The starting design was an 81-residue helical minibinder against a ketosteroid isomerase homolog from Jiangella.

Target sequence: MDTTEITALLDARSAAIHAKDLDRLMSFYADDIVYFDVVPPLFYAGADAMRDRFADWFARWSGPIGQQTEDVHVEDGGDVAVVRMLIRTSGTLATGREVGYWVRATDGLRRGAGGWTIAHEHVSLPVEFPQGTAAMHLVPGG

Starting binder: GLSAREYAIVEVLAELANMVSEDDPELAEEVRELVEDIRENGFDPKSPDFLRVLAKLEDYADELDEEDRREMQAYLLIFQR

Predicted structure:
């Protein structure tokens, strides 16, 4: 099956994030999006909540937000698809500090008349023991 | 009242104040003052007071050994997300 449309969507999303282009970024998400973030609250539901969350996130960075994807896998079921990937988020924080870390991401996509949109997104990090904290130092391939 | 995100930020800052308090009681007090301000006025990620305190916490974390640094950096994640 040709997954080119979905990978093009993911590339366009990364570019919108890099540019902090909120309107373009939101165009990739369904009106009824449900989003699970690494940090509270437990979830975000609906495009308005997701838009507010992205706007808040963009404010944490003083410049572009890097999004490097690795290990992208698309399972295309025709009218629904699942994508799993690793994403390195990087850039300069508002404090001037440069950071970069890898997260795990899973997107559930739905095909409509206008093409694919993301209807569910789940971003996670492993938990470090015994501290119970996010393991922000892990990288692809160990 | 505070949003769910702001409540989590306050709890994280309170823990960070505890973590630095023995080594840097002045920074711990600055963090606790920031917590009081957030409870009264809400959280503003562009606030000069917040950014100044956050930068000090980041600098403090750099001086820790690897295990303690990783733990503190995990607490700081909420300010990057």
């Amino acid at each position: 099956m040709d997954t080119t449309e979905i990978t093009a969507l993911l590339d366009a999303r990364s570019a919108a994030i890099h540019a902090k282009d909120l309107d373009r970024l939101m165009s990739f998400y369904a009106d009824d999006i449900v989003y699970f973030d690494v940090v509270p609250p437990l979830f975000y539901a609906g495009a308005d909540a997701m838009r507010d969350r992205f706007a808040d996130w963009f404010a944490r960075w003083s410049g572009p937000i890097g999004q490097q994807t690795e290990d992208v896998h698309v399972e295309d079921g025709g009218d629904v698809a699942v994508v799993r990937m690793l994403i390195r988020t990087s850039g300069t924080l508002a404090t001037g500090r440069e950071v970069g870390y890898w997260v795990r991401a899973t997107d559930g996509l739905r095909r409509g008349a206008g093409g694919w949109t993301i209807a569910h997104e789940h971003v996670s990090l492993p938990v470090e023991f015994p501290q119970g904290t996010a393991a922000m130092h892990l990288v692809p391939g160990g | 009242g505070l949003s769910a995100r702001e409540y989590a930020i306050v709890e994280v800052l309170a823990e960070l104040a505890n973590m630095v308090s023995e080594d840097d009681p002045e920074l711990a007090e600055e963090v606790r003052e920031l917590v009081e301000d957030i409870r009264e006025n809400g959280f503003d990620p562009k606030s000069p007071d917040f950014l100044r305190v956050l930068a000090k916490l980041e600098d403090y974390a750099d001086e820790l050994d690897e295990e303690d640094r990783r733990e503190m950096q995990a607490y700081l994640l909420i300010f990057q997300r």

Binder helix 1 lay against the target's P40/P41 loop, and helix 3 set three acidic residues beside target R97. Helix 4 ran past target M136 and Y101, ending where the binder's last residue, R81, reached target Y35 and D37. All structures and binding effects here came from prediction, with nothing measured at the bench. Each design mutated the parent sequence, meaning the best binder up to that point.

## Design 1: L54->F/A74->G

In helix 3, binder L54 rested on target T95, while helix 4's A74 rested on target T133. With L54->F/A74->G in place, the target was predicted to be engaged less well, so the parent stayed. F54 added target L93, G74 only grazed the target, and binder L77 gained target L125. These contacts did not explain the decline.

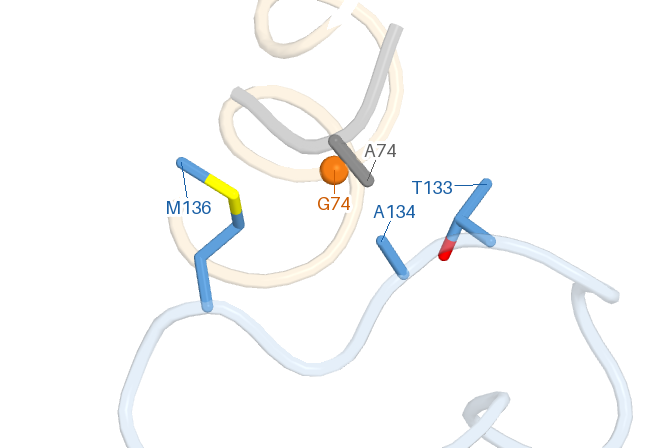
A74->G near target T133, A134 and M136, with the old side chain gray, the new one orange and target residues blue. Each close-up shows one of several predicted models, with close polar atoms joined by dashes; the description keeps to bonds found in a majority of the models.

## Design 2: A4->Y/R5->Y

In helix 1, A4 touched target P41, and R5 hydrogen-bonded to target Y44 and formed a salt bridge with D56. Given A4->Y/R5->Y, the model expected greatly diminished binding. Y4 covered target P40 and P41, while Y5 traded the arginine's partners for a hydrogen bond to target R60. Binder P45 and A55 lost their contacts, suggesting that two bulky rings had shifted the fit.

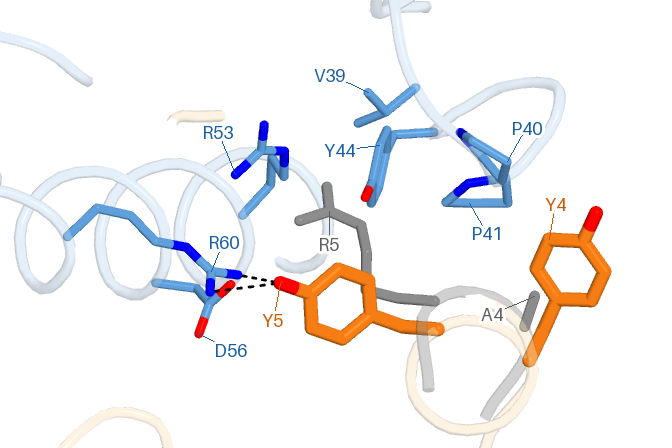
R5->Y and A4->Y beside target P40, P41, Y44, D56 and R60.

## Design 3: K46->Q/E58->V

Binder loop residue K46 touched target A59, and helix 3's E58 hydrogen-bonded to target T95 and paired with R97. K46->Q/E58->V seemed to hurt predicted binding badly. The model could not place the binder reliably. Valine lacks glutamate's reach and is a poor helix former, which may have contributed.

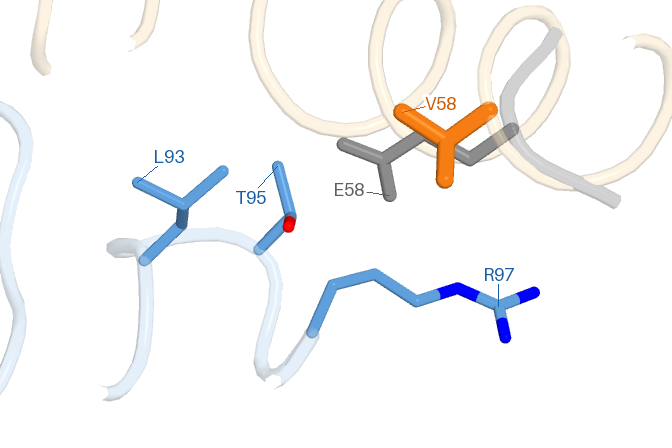
E58->V near target L93, T95 and R97.

## Design 4: R5->K/Y75->K/L77->V

Binder R5 held target Y44 and D56. In helix 4, Y75 had no consistent partner and L77 lay against target Y101 and M136. In the R5->K/Y75->K/L77->V variant, the modelled association was far weaker than the parent's. No dependable pose emerged. Lysine kept the charge at position 5, so I would sooner suspect the shorter valine or the lost tyrosine.

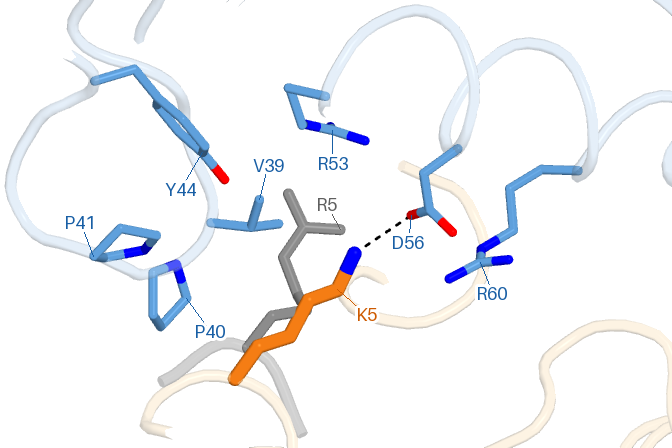
R5->K near target P40, Y44, D56 and R60.

## Design 5: A4->S/R5->K/A74->G

Binder A4 and A74 touched target P41 and T133 respectively, while R5 bridged to target D56 close to the like-charged R53 and R60. With A4->S/R5->K/A74->G, predicted engagement improved, and this became the parent sequence.

K5 kept the salt bridge, leaned on target P40 and no longer sat close to R53. S4 and G74 made only glancing contact, and binder L77 again gained target L125. Less repulsion and a closer seat for helix 4 were plausible reasons, but no single mutation could be credited.

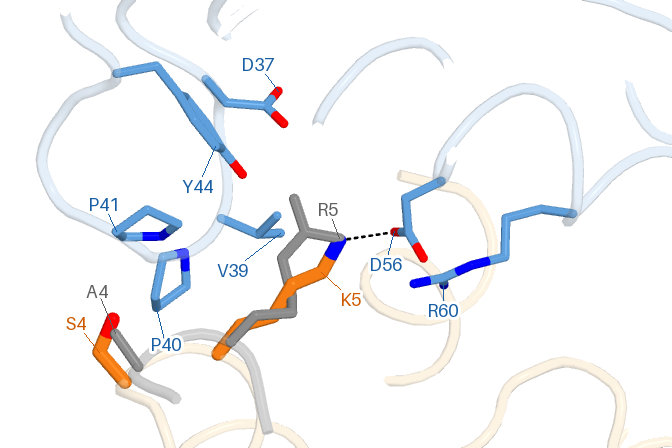
R5->K and A4->S near target P40, P41, Y44, D56 and R60.

## Design 6: A8->L/I78->T

Helix 1's A8 sat on target P40. Helix 4's I78 covered target V39, with a backbone hydrogen bond to R60. Given A8->L/I78->T, the model expected much poorer binding. It found no convincing arrangement. Leucine may have crowded the proline, or threonine may have been too small and polar for the valine.

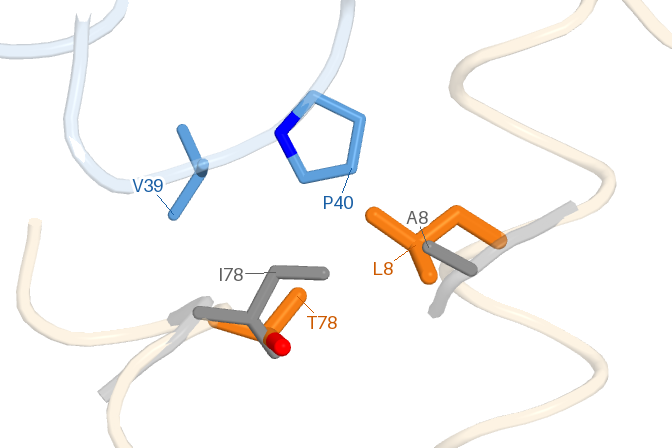
I78->T and A8->L near target V39 and P40.

## Design 7: R70->L/I78->D

In helix 4, R70 lay against target H137 and I78 against target V39. R70->L/I78->D appeared to damage predicted binding severely. The binder's position became uncertain. Putting a carboxylate against a hydrophobic side chain was a likely cost, although the arginine's removal could also have mattered.

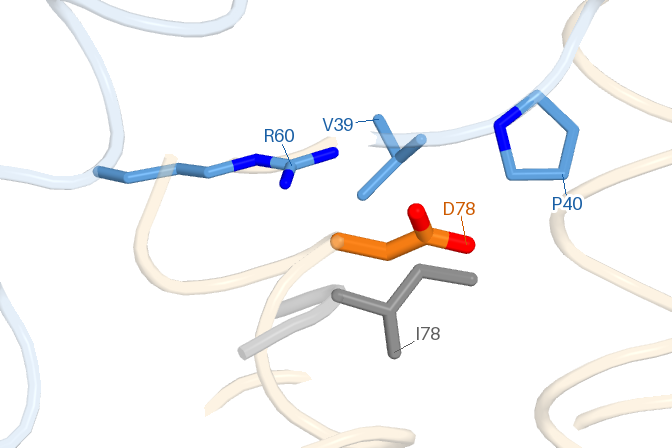
I78->D near target V39, P40 and R60.

## Design 8: L54->V/E58->M/F79->Y

Binder L54 touched target T95, E58 bonded to target T95 and R97, and F79 had a backbone hydrogen bond to target R60. In the L54->V/E58->M/F79->Y variant, computed binding was much weaker. There was no trustworthy pose to inspect. The mutations shortened one contact residue, removed a charge and added a hydroxyl, and their effects could not be separated.

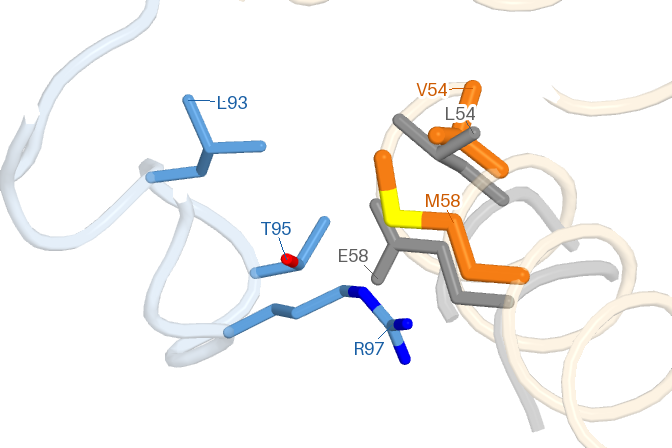
E58->M and L54->V near target L93, T95 and R97.

## Design 9: K46->F/R81->D

Binder K46 only brushed target A59. The terminal R81 hydrogen-bonded to target Y35, paired with D37 and lay along V38 and V39. With K46->F/R81->D in place, the target was predicted to be engaged far less well. The model settled on no reliable complex. Charge reversal probably replaced attraction to target D37 with repulsion.

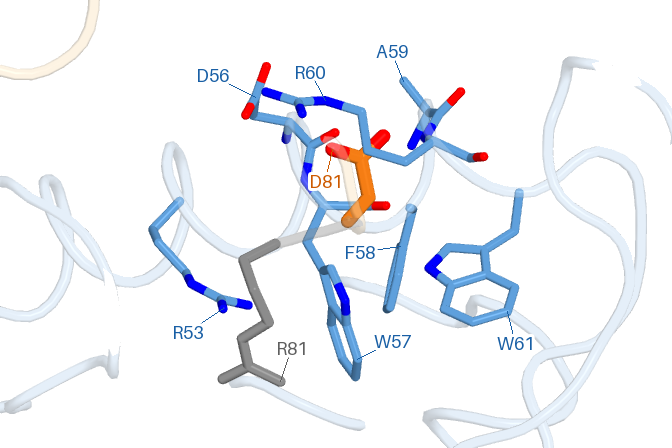
R81->D, laid onto the earlier design's pose, near target R53, D56, W57 and R60.

## Design 10: D59->E/F79->E/R81->N

Binder D59 paired with target R97, F79's backbone bonded to target R60, and R81 held target Y35 and D37. Given D59->E/F79->E/R81->N, expected binding fell sharply. The docking was too uncertain to read. D59->E conserved its charge, so the likelier costs were losing the aromatic ring and the long, positive terminal side chain.

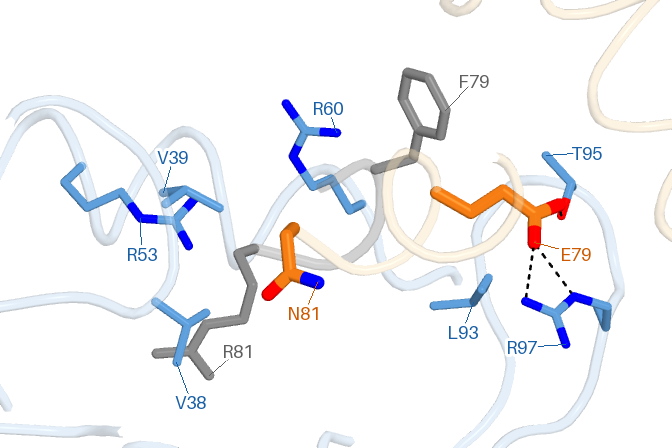
R81->N and F79->E near target V38, V39, R53 and R60.

## Design 11: Q73->I/R81->Q

Helix 4's Q73 skimmed target M136, while binder R81 bonded to target Y35 and D37. Q73->I/R81->Q seemed very harmful to predicted binding. I73 packed against target M136, and Q81 hydrogen-bonded to target R53 and Y101, but the links to Y35 and D37 vanished. So did the backbone bonds from binder residues 78–80 to target R60 and W57. I inferred that the arginine helped position the whole end of the helix.

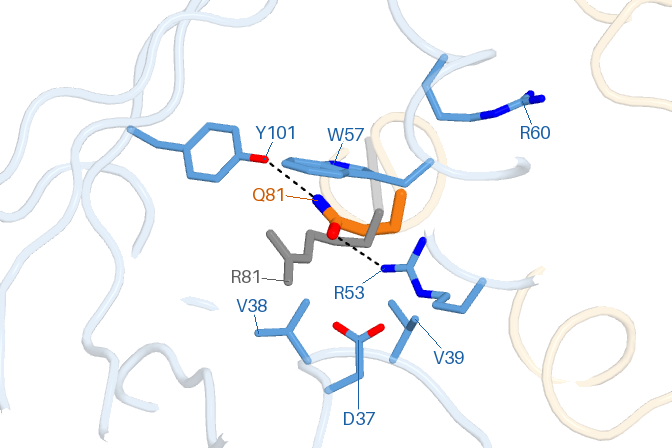
R81->Q among target D37, V38, V39, R53 and Y101.

## Design 12: L77->I/Q80->I

Binder L77 contacted target V38, Y101, L125 and M136. Binder Q80 touched target L93, with a backbone bond to W57. In the L77->I/Q80->I variant, modelled binding was about as strong as in the parent, which was retained. I77 exchanged target V38 for A134, I80 added target Y101, and binder R81 lost target V38. Both isoleucines apparently suited this hydrophobic surface, though gains and losses may have cancelled.

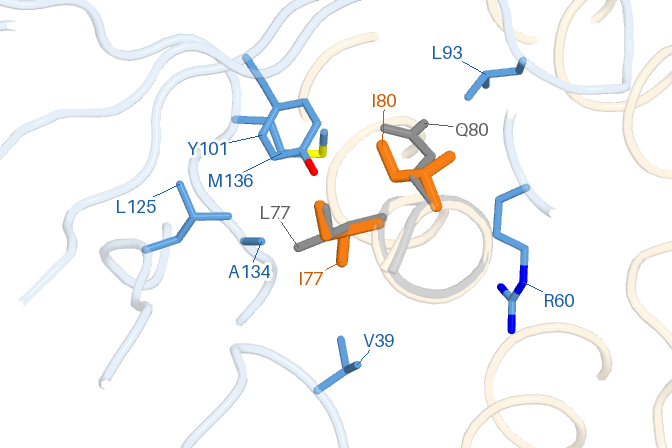
L77->I and Q80->I near target L93, Y101, L125, A134 and M136.

## Design 13: L51->K/I78->L/Q80->S

Helix 3's L51 touched target A94, while binder I78 and Q80 covered target V39 and L93 respectively. With L51->K/I78->L/Q80->S, predicted engagement was much worse. No credible pose remained. Added charge, altered branching and a shorter side chain could each have spoiled the nonpolar packing.

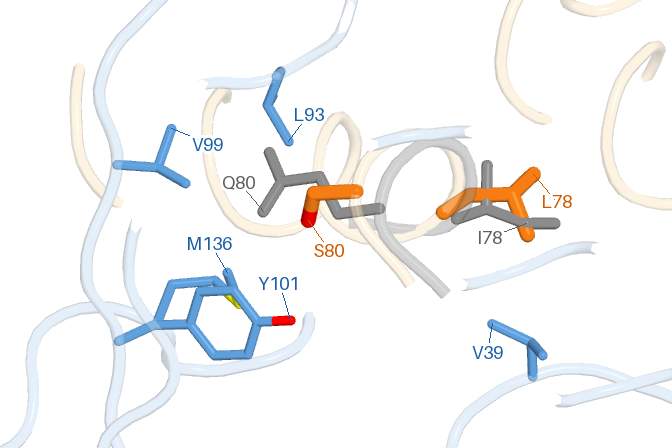
Q80->S and I78->L near target V39, L93 and Y101.

## Design 14: A8->P/P45->A/L77->M

Binder A8 met target P40, loop residue P45 met target R60, and L77 nestled among target V38, Y101, L125 and M136. Given A8->P/P45->A/L77->M, the model expected a large drop in binding. It could not dock the binder with confidence. Proline may have disrupted helix 1, so this said little about methionine at position 77.

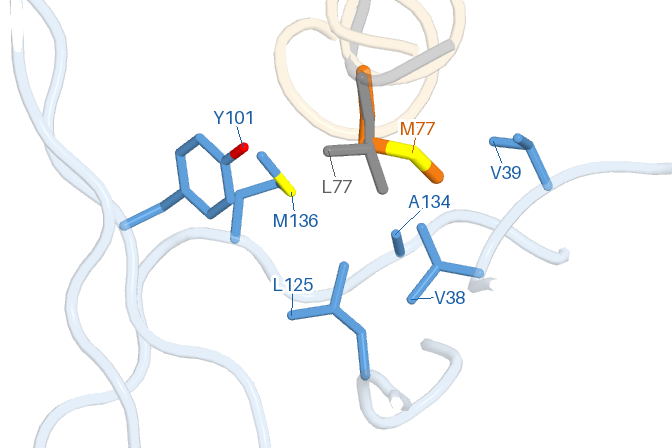
L77->M among target V38, Y101, L125 and M136.

## Design 15: K5->L/E58->Y/E71->L

Binder K5 and E58 formed salt bridges with target D56 and R97 respectively, and helix 4's E71 touched target Q131. K5->L/E58->Y/E71->L seemed to matter little for predicted binding, and the parent stayed.

L5 packed against target V39, Y58 against target L93 and R97, and L71 against target Q131. Both salt bridges disappeared, as did binder D59's bridge and I78's contact with target V39. New packing apparently compensated, suggesting that these charge pairs were replaceable.

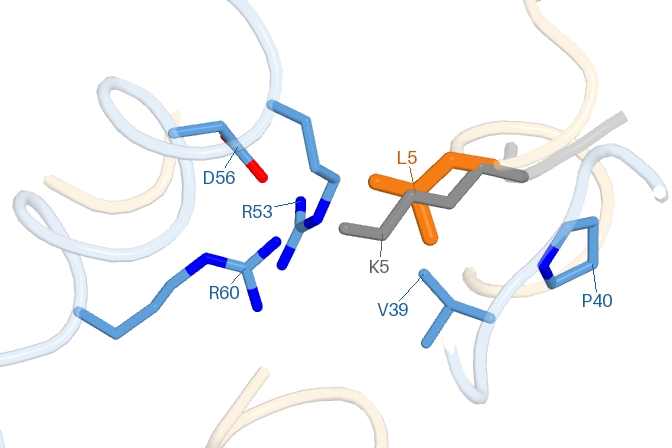
K5->L near target V39, P40, D56 and R60.

## Design 16: L76->M/Q80->I

In helix 4, L76 had no lasting target contact, while Q80 touched target L93 and bonded to W57 through its backbone. In the L76->M/Q80->I variant, computed binding was stronger, making it the new parent sequence.

I80 kept both interactions and added target Y101, which also gained a hydrogen bond from binder R81. M76 still had no regular partner. Better hydrophobic packing at position 80 was plausible, but I80 had given no net gain alongside I77, and an indirect contribution from M76 remained possible.

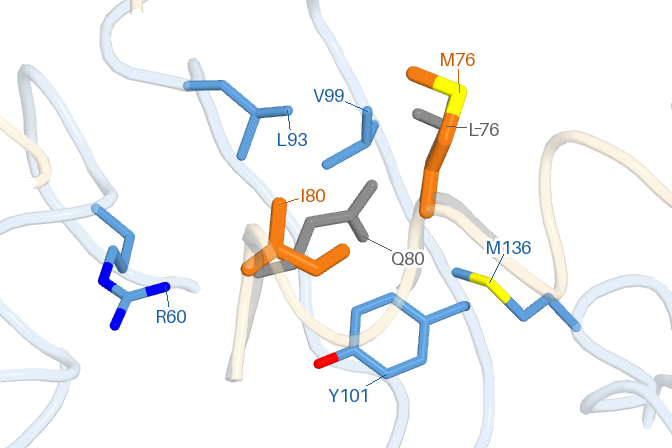
Q80->I and L76->M near target L93, V99, Y101 and M136.

## Design 17: E71->S/F79->E/R81->W

Binder E71 touched target Q131, F79's backbone bonded to target R60, and R81 linked target Y35, D37 and Y101. With E71->S/F79->E/R81->W in place, the target was predicted to be engaged far more poorly. No reliable placement was found. Tryptophan could not reproduce the salt bridge, and losing the phenylalanine may have added to the cost.

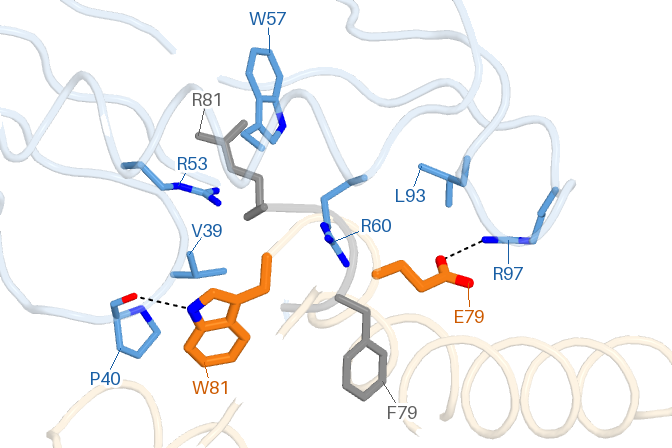
R81->W and F79->E near target V39, R53, W57 and R60.

## What the predictions favor

Design 16 was the best overall, with a confidently predicted interface, and carried A4->S/R5->K/A74->G/L76->M/Q80->I.

Final binder: GLSSKEYAIVEVLAELANMVSEDDPELAEEVRELVEDIRENGFDPKSPDFLRVLAKLEDYADELDEEDRREMQGYMLIFIR

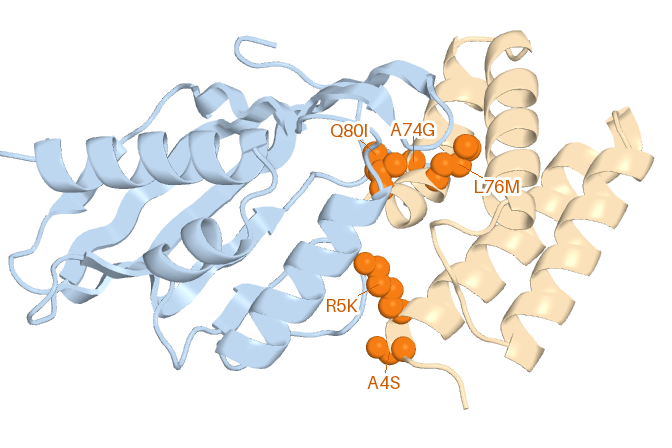
The final complex, with the target pale blue, the binder pale orange and side chains that differ from the start as orange spheres.

The predictions favored an interface built around binder positions 77–81. They preferred leucine or isoleucine at 77 against target Y101, L125 and M136, isoleucine at 78 on target V39, and phenylalanine at 79. The best design had isoleucine at 80 against target L93 and Y101, and arginine at 81 reaching target Y35 and D37. Every design that changed 78, 79 or 81 fared far worse, although each carried other mutations too.

Elsewhere, the model favored small residues at binder positions 4, 8 and 74. Lysine at 5 and acidic residues facing target R97 fitted well, but leucine at 5 with tyrosine at 58 was tolerated in one combination. The predictions argued against paired aromatics at 4 and 5, proline within helix 1, polar residues at 78 and, most consistently, replacing the binder's terminal arginine.